Nanobody design against a 2Fe-2S ferredoxin-type protein

The target is a 2Fe-2S ferredoxin-type domain-containing protein from Actinomycetota.

Target sequence: MPDVTYVLADGRELTIDVPCGQSIMDGSVRNNLPGIVAECGGSCSCATCHVYLEESFRDRFDEITDEERDLLEFADGAQPNSRLSCQLIVSQETDGARVVVPMS

Starting nanobody, numbered sequentially along the chain: QVQLVETGGGLVQAGGSLRLSCAASGNGFVILLRGWYRQAPGKQRELVAAINIGGRTRYADSVQGRFTISRDNAKNAVYLQMNSLTPEDTAVYFCNAIVLYGEPGSPPQRYWGQGTQVTVSS

Predicted structure:
């Protein structure tokens, strides 16, 4: 089962097993990780599912779409490695992926 | 399916005002971002203004301070108030929405209205 390491705003790093086909956001919600909130009923437009994806894993996930990029324009602290965690789908190729939860 | 219908376009003299409206219809989705793009003859379509589900707004530099985007969630509508219009604002204005369907992992999808003509005479 692939795992994902979440770097939380308080500095803790937590590694969670996330089944293939689920999103990085799903892993955080199911494990009640702080700093990632599914306020929009599983949508991620309000920047609460905004994460920074470690650069070495960029090509292991689907490429960011123009739609996602436009949504990220509204996220505080958006950077070139910003992603919406609901769009980061876990697979065998993503095992060991690392994301940083933005400070709020 | 999401359907977007624009109203409010027309002819106006420079310095005048118009208000565009866009109503969204359909079910089974959440609207993440709504906005207005415009396209003048011979030019590329450009963003004018957008408002996300949380109510945050962004504007093109060329319209900042003159245009205001707002929404009415009960009517599922978005509005563009356009003040101090100049001939450079002449374009077809398109309503745009980015939506998310409820399935896990579904990507955001973009939809367009048919457009409404705004003409600003000097």
């Amino acid at each position: 089962m692939p795992d994902v390491t979440y770097v939380l705003a308080d500095g803790r790093e937590l590694t969670i097993d996330v089944p293939c086909g689920q999103s990085i956001m799903d892993g955080s919600v199911r494990n009640n990780l702080p700093g990632i909130v599914a306020e929009c009923g599983g949508s991620c437009s309000c920047a609460t599912c905004h994460v920074y994806l470690e650069e070495s894993f960029r090509d292991r996930f689907d490429e960011i779409t123009d739609e996602e990029r436009d949504l990220l324009e509204f996220a505080d602290g958006a950077q070139p490695n910003s992603r919406l965690s609901c769009q980061l789908i876990v697979s065998q190729e993503t095992d060991g992926a690392r994301v940083v939860v933005p400070m709020s | 399916q999401v359907q977007l219908v624009e109203t409010g376009g027309g002819l106006v003299q420079a310095g005048g005002s118009l208000r565009l409206s866009c109503a969204a219809s359909g079910n089974g989705f959440v609207i993440l971002l709504r906005g207005w793009y415009r396209q003048a003859p011979g030019k590329q379509r450009e963003l004018v203004a957008a408002i996300n589900i949380g109510g945050r707004t962004r504007y093109a530099d060329s319209v900042q301070g003159r245009f205001t985007i707002s929404r009415d969630n009960a009517k599922n509508a978005v509005y563009l108030q356009m003040n101090s219009l100049t001939p450079e604002d002449t374009a077809v204005y398109f309503c745009n929405a980015i939506v998310l369907y409820g399935e896990p992992g579904s990507p955001p999808q973009r939809y367009w209205g048919q457009g409404t003509q705004v003409t600003v005479s000097s």

None of these binders has been made or tested, so all structures and binding effects are predictions.

Round 1. Introduced into the binder, N52->D, G105->L and R110->L give a predicted affinity that is severely compromised. No reliable pose emerges. In the starting binder, CDR3's R110 lies against target E67 and forms a salt bridge with D70, which leucine cannot do. The CDR2 swap also puts a negative charge beside target F74. Either could hurt, and the starting design remains the running best.

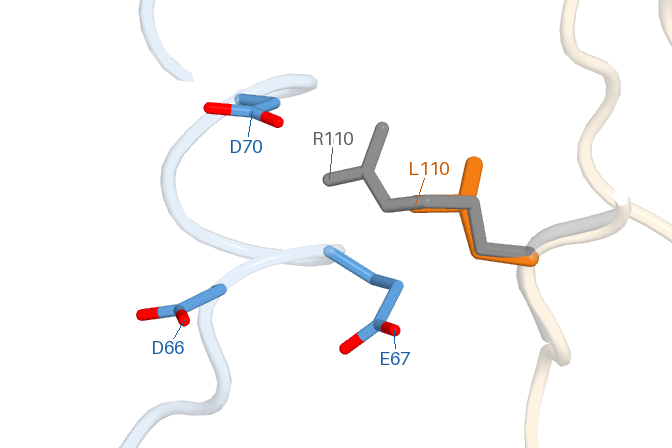
R110->L, overlaid on the earlier pose, near target D66, E67 and D70, with the old side chain gray, the new one orange and target residues blue. Here and below, any dashes link polar atoms that lie close in one sampled model; only those that persist from model to model count as bonds in the text.

Round 2. A50->P, G105->R and R110->L, applied to this binder, yield a much looser predicted binder. Again the complex cannot be modelled reliably. Losing R110 is the common thread, although proline may also distort the binder at position 50, which grazes target F74.

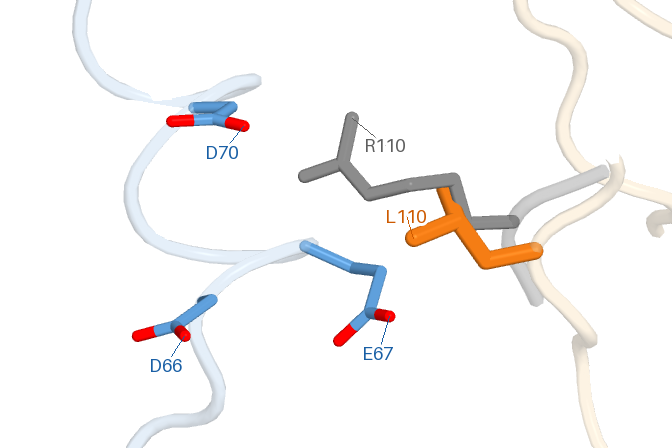
R110->L, overlaid on the earlier pose, near target D66, E67 and D70.

Round 3. When introduced into this binder, L32->F, L33->K and L100->F impair predicted binding. In CDR1, F32 adds target C44 to its contacts, while K33 forms a salt bridge with D70 but lets go of L71. In CDR3, F100 moves from target S43 to S45 and L71. The new contacts bring no net benefit, perhaps because lysine suits this greasy patch less well than leucine.

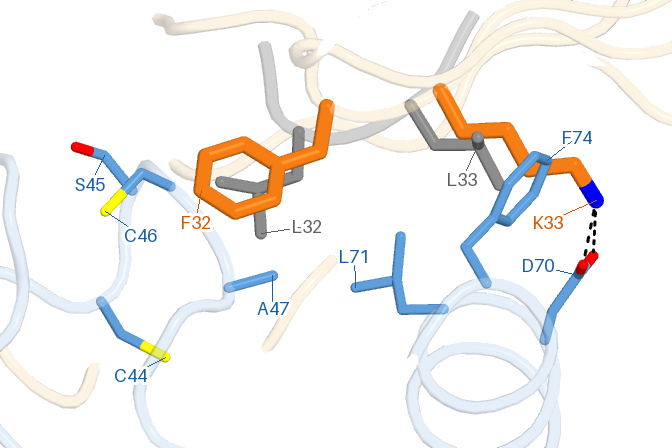
L32->F and L33->K among target C44, S45, D70, L71 and F74.

Round 4. When V30->A, L32->I and I53->F are introduced into the running best, modelled binding is weakened. Binder A30 reaches target S45, I32 keeps leucine's partners, and F53 meets C46 instead of S45. The pose shifts: binder R34 engages target D70, but L33 loses D70 and F74. The reshaped loops may seat less well on the target helix.

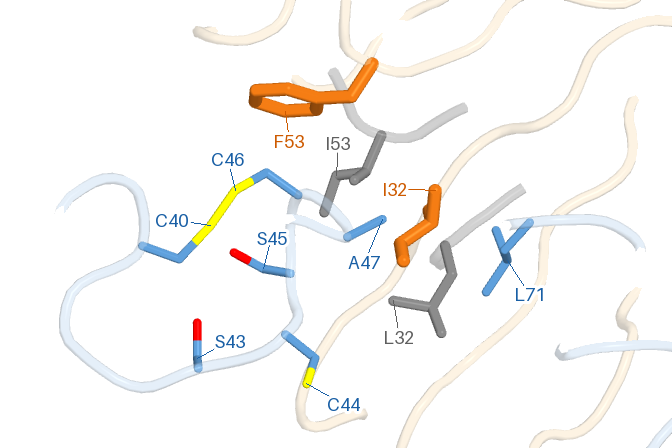
L32->I and I53->F near target C44, S45, C46 and L71.

Round 5. If G105->V is made, binding is likely to be comparable. This CDR3 glycine only brushes target C86 and I89, and valine finds no lasting partner. Binder I53 loses target S45 at no evident net cost. The swap is not kept.

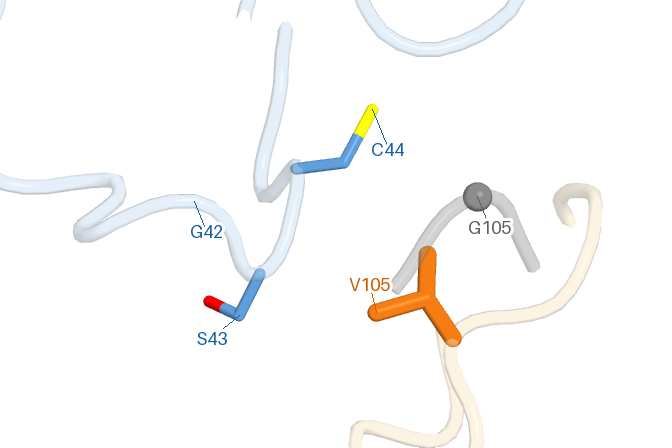
G105->V, with the old binder overlaid on the new pose, near target G42, S43 and C44.

Round 6. The predicted annotation for R110->Y is strongly affinity-reducing. This swap alone leaves no dependable pose. Tyrosine offers bulk and a hydroxyl but no positive charge for target E67 and D70, which suggests that the charge anchors the binder. It could also account for rounds 1 and 2.

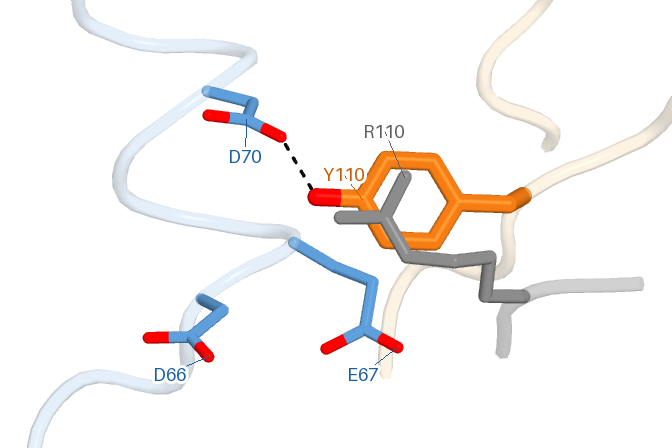
R110->Y beside target D66, E67 and D70.

Round 7. Introduced together, A50->M, G105->I and P108->S give a computed affinity that is badly compromised. The binder's placement becomes uncertain. Its P108 in CDR3 rests against target L71 and Q87, and serine offers less nonpolar surface there. Methionine may also crowd position 50.

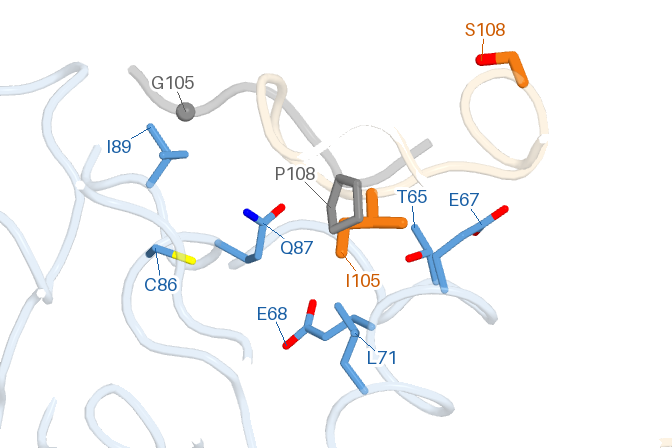
G105->I and P108->S, overlaid on the earlier pose, near target L71, C86, Q87 and I89.

Round 8. A50->Q, R56->V and L100->F yield a far looser predicted binder, with no trustworthy pose. In CDR2, R56 lies along target F74, hydrogen-bonds to its backbone and pairs with D76. Valine's side chain can make neither polar link, a plausible cause, though the other swaps may contribute.

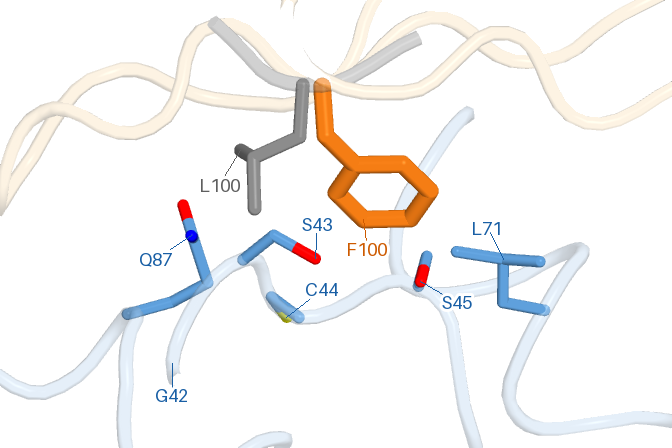
L100->F near target S43, C44, S45 and L71.

Round 9. When introduced into this binder, R56->V, T57->V and R110->H sharply impair predicted binding. No convincing complex forms. Binder T57 only skims target F74, so the likelier cause is the loss of the arginines paired with target D70 and D76. Histidine is shorter and mostly uncharged.

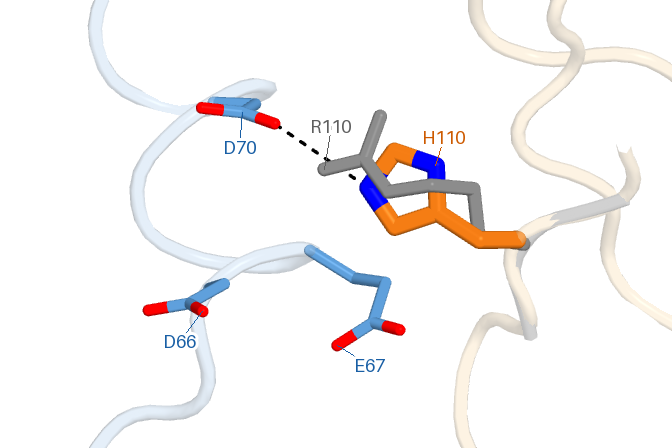
R110->H beside target D66, E67 and D70.

Round 10. When P108->V is introduced into the running best, predicted binding is improved. Valine keeps target L71 and Q87, adds E67, and makes a backbone hydrogen bond to Q87. Unlike proline, it has a backbone NH to donate, which may explain that bond. This variant becomes the running best.

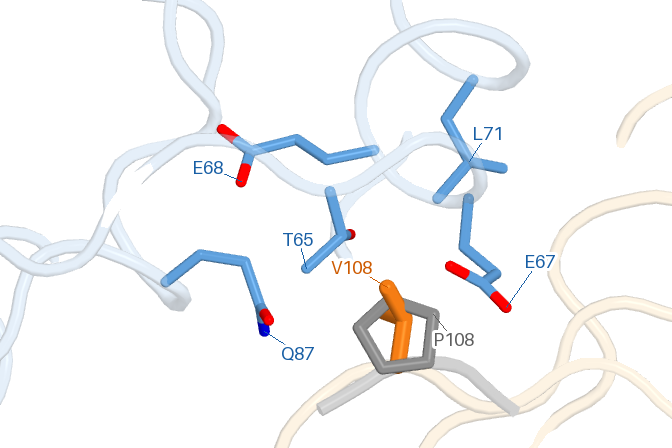
P108->V among target E67, L71 and Q87.

Round 11. If R56->K, S106->A and V108->L are made, binding is likely to be better. Binder K56 preserves arginine's links to target F74 and D76, and A106 keeps the bond to Q87, which uses the binder's backbone. The longer L108 also reaches target E68. Elsewhere, binder G105 hydrogen-bonds to target D26, R110 adds a salt bridge with E67, and L100 gains C86 while losing C44. CDR3 may be better seated, though no single swap can be credited. All three are carried forward.

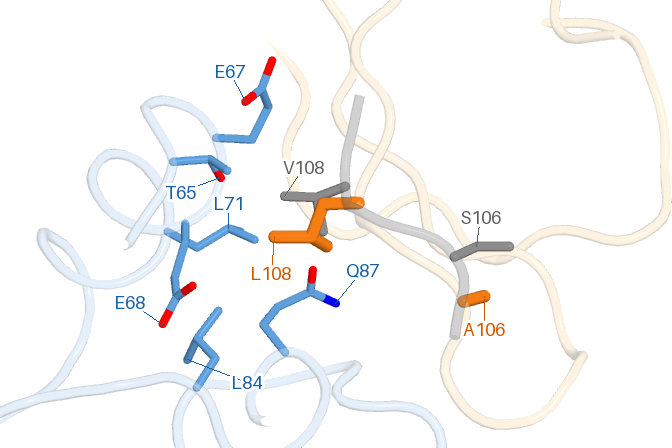
V108->L and S106->A near target E67, E68, L71 and Q87.

Round 12. The predicted annotation for R58->E, L100->W and L108->Y is strongly affinity-reducing. In CDR2, R58's salt bridge with target E73 gives way to a meeting of like charges. The aromatic side chains touch more of the target, including C44, but the binder's backbone bonds to D26 and Q87 from positions 105 and 108 disappear. Repulsion and crowding are both plausible.

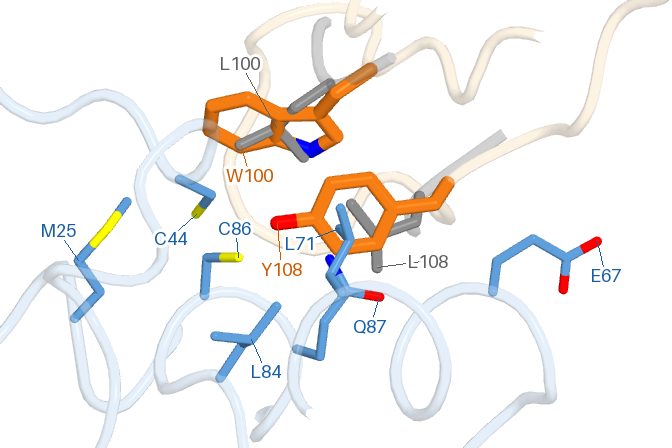
L108->Y and L100->W among target C44, L71, L84, C86 and Q87.

Round 13. Introduced into the binder, L32->M, R58->H and P104->I give a predicted affinity that is greatly compromised. Binder M32 spreads onto target C44 and S45, while I104 stays peripheral. H58 retains target F74 but loses E73, and the backbone bonds from binder G105 and L108 go too. These polar losses probably outweigh the added packing.

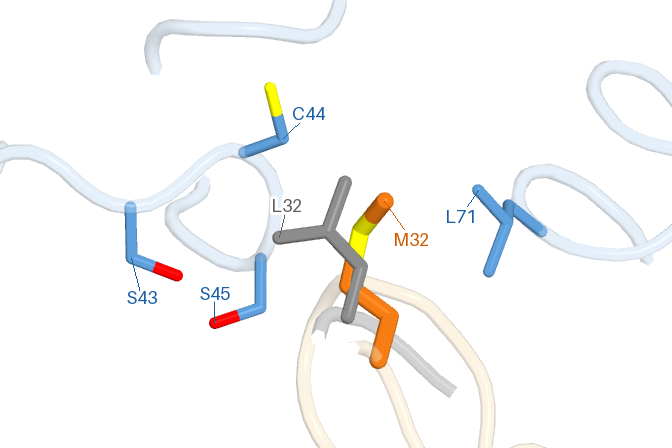
L32->M near target S43, C44, S45 and L71.

Round 14. N52->L, I53->A and G105->L yield a looser binder in the model. Binder L52 adds target C46, and A53 remains marginal. L105 touches target G21 and I89, but the backbone bonds to D26 and Q87 vanish. Valine was tolerated at 105 before the D26 bond appeared, so glycine may matter more in the present loop arrangement.

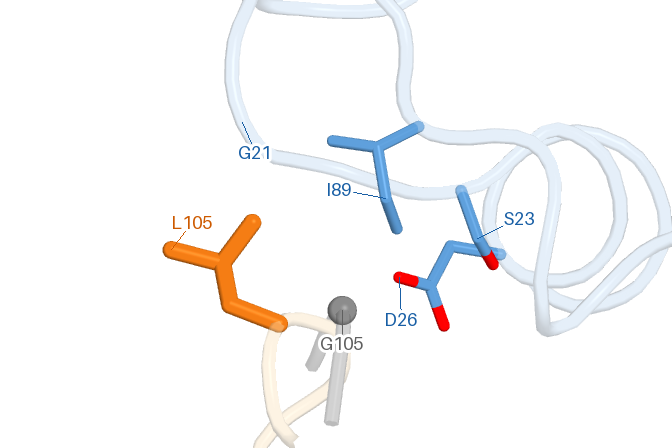
G105->L near target G21, S23, D26 and I89.

Round 15. When introduced into this binder, I53->T, R58->Y and A106->Y heavily impair predicted binding. Binder T53 gains a hydrogen bond to the target's S45 backbone, and Y106 still bonds to Q87. Y58, however, loses the salt bridge with target E73, and binder G105 and L108 lose their backbone bonds. The pattern again suggests that 58 needs a positive charge.

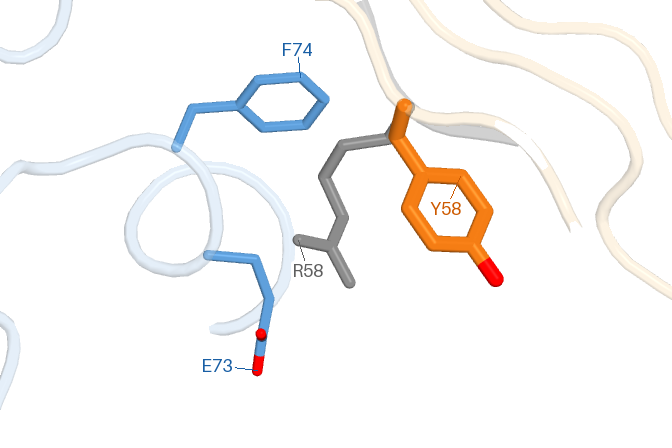
R58->Y beside target E73 and F74.

Round 16. When A50->V, I98->M and G105->L are introduced into the running best, predicted binding is greatly weakened. No pose is dependable. The swaps alter binder positions touching target F74, E67 and D26, respectively. Every replacement of A50 has accompanied such a collapse, hinting at limited room, but none is tested alone.

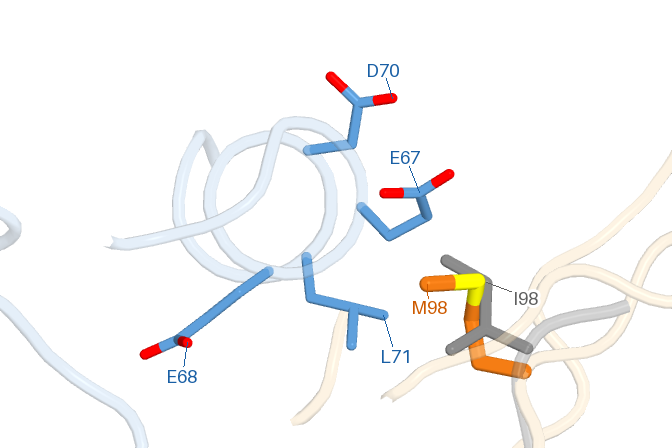
I98->M near target E67, E68, D70 and L71.

Round 17. If N52->H, R58->K and Y101->P are made, binding is likely to be better. Binder H52 and K58 both stay against target F74, and lysine preserves the salt bridge with E73. Binder I98 regains target L71 while A50 loses F74. Position 101 has no lasting contact before or after, though proline might stiffen CDR3. The contacts do not clearly explain the gain. All three swaps join the running best.

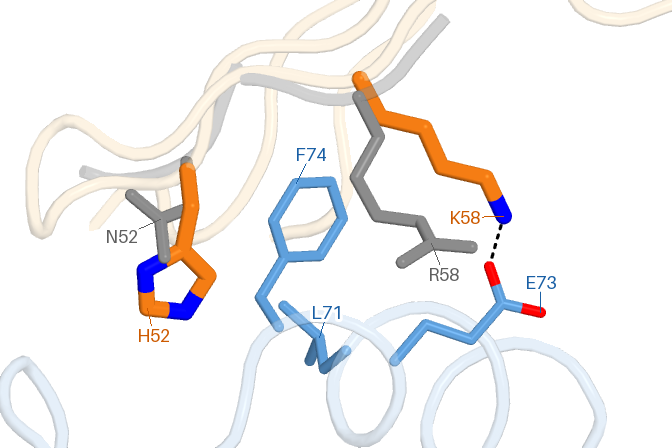
R58->K and N52->H near target L71, E73 and F74.

Round 18. The predicted annotation for P104->L is affinity-neutral. Leucine keeps target Q22 and adds D26, but nonpolar contact with these polar residues probably earns little. Proline stays.

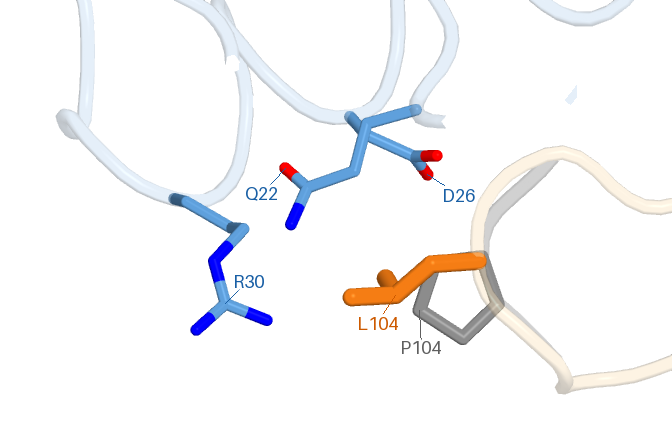
P104->L near target Q22, D26 and R30.

Round 19. Introduced into the binder, H52->N, K58->R and P107->R give a predicted affinity that is about conserved. The restored N52 and R58 hold target F74, with R58 still paired to E73. Position 107 trades a glancing contact with target Q87 for a salt bridge with D62, without net gain. The running best stands.

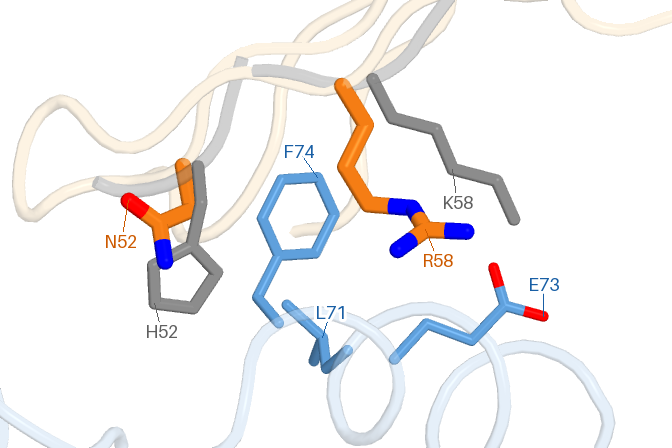
K58->R and H52->N near target L71, E73 and F74.

The overall best comes from round 17 and is predicted to bind far better than the start, with a confidently modelled interface. It carries N52->H, R56->K, R58->K, Y101->P, S106->A and P108->L.

Final sequence: QVQLVETGGGLVQAGGSLRLSCAASGNGFVILLRGWYRQAPGKQRELVAAIHIGGKTKYADSVQGRFTISRDNAKNAVYLQMNSLTPEDTAVYFCNAIVLPGEPGAPLQRYWGQGTQVTVSS

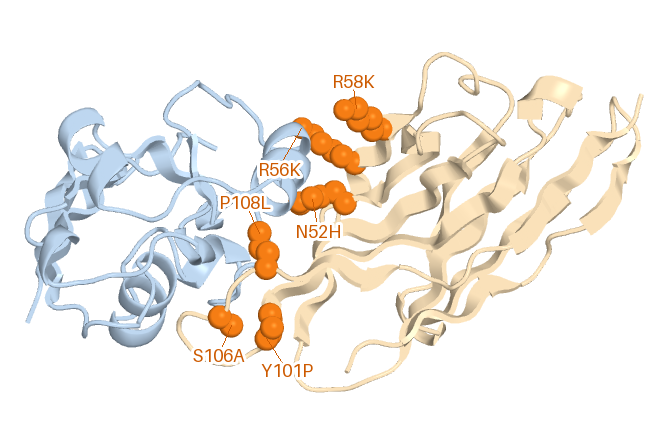
The final complex, with the target pale blue, the binder pale orange and side chains that differ from the start as orange spheres.

For this target, the predictions favor positive charges facing its acidic residues: binder R110 against E67 and D70, and lysine or arginine at 56 and 58 against D76 and E73. The evidence is cleanest at 110. They also favor medium aliphatic side chains at binder 32, 33, 98, 100 and 108, covering target L71, F74 and the surface around C44 and C86. Position 108 does well with valine or leucine, and 52 accepts histidine or asparagine against target F74. The favored CDR3 arrangement keeps G105 and lets the backbone bond to target D26 and Q87.

The predictions disfavor neutralizing or reversing the three anchoring charges. More tentatively, since these swaps come only in combinations, they disfavor replacing A50 or putting aromatic bulk at binder 100 and 108. Extra contacts alone do not predict a tighter binder, especially when salt bridges or backbone hydrogen bonds are lost with them.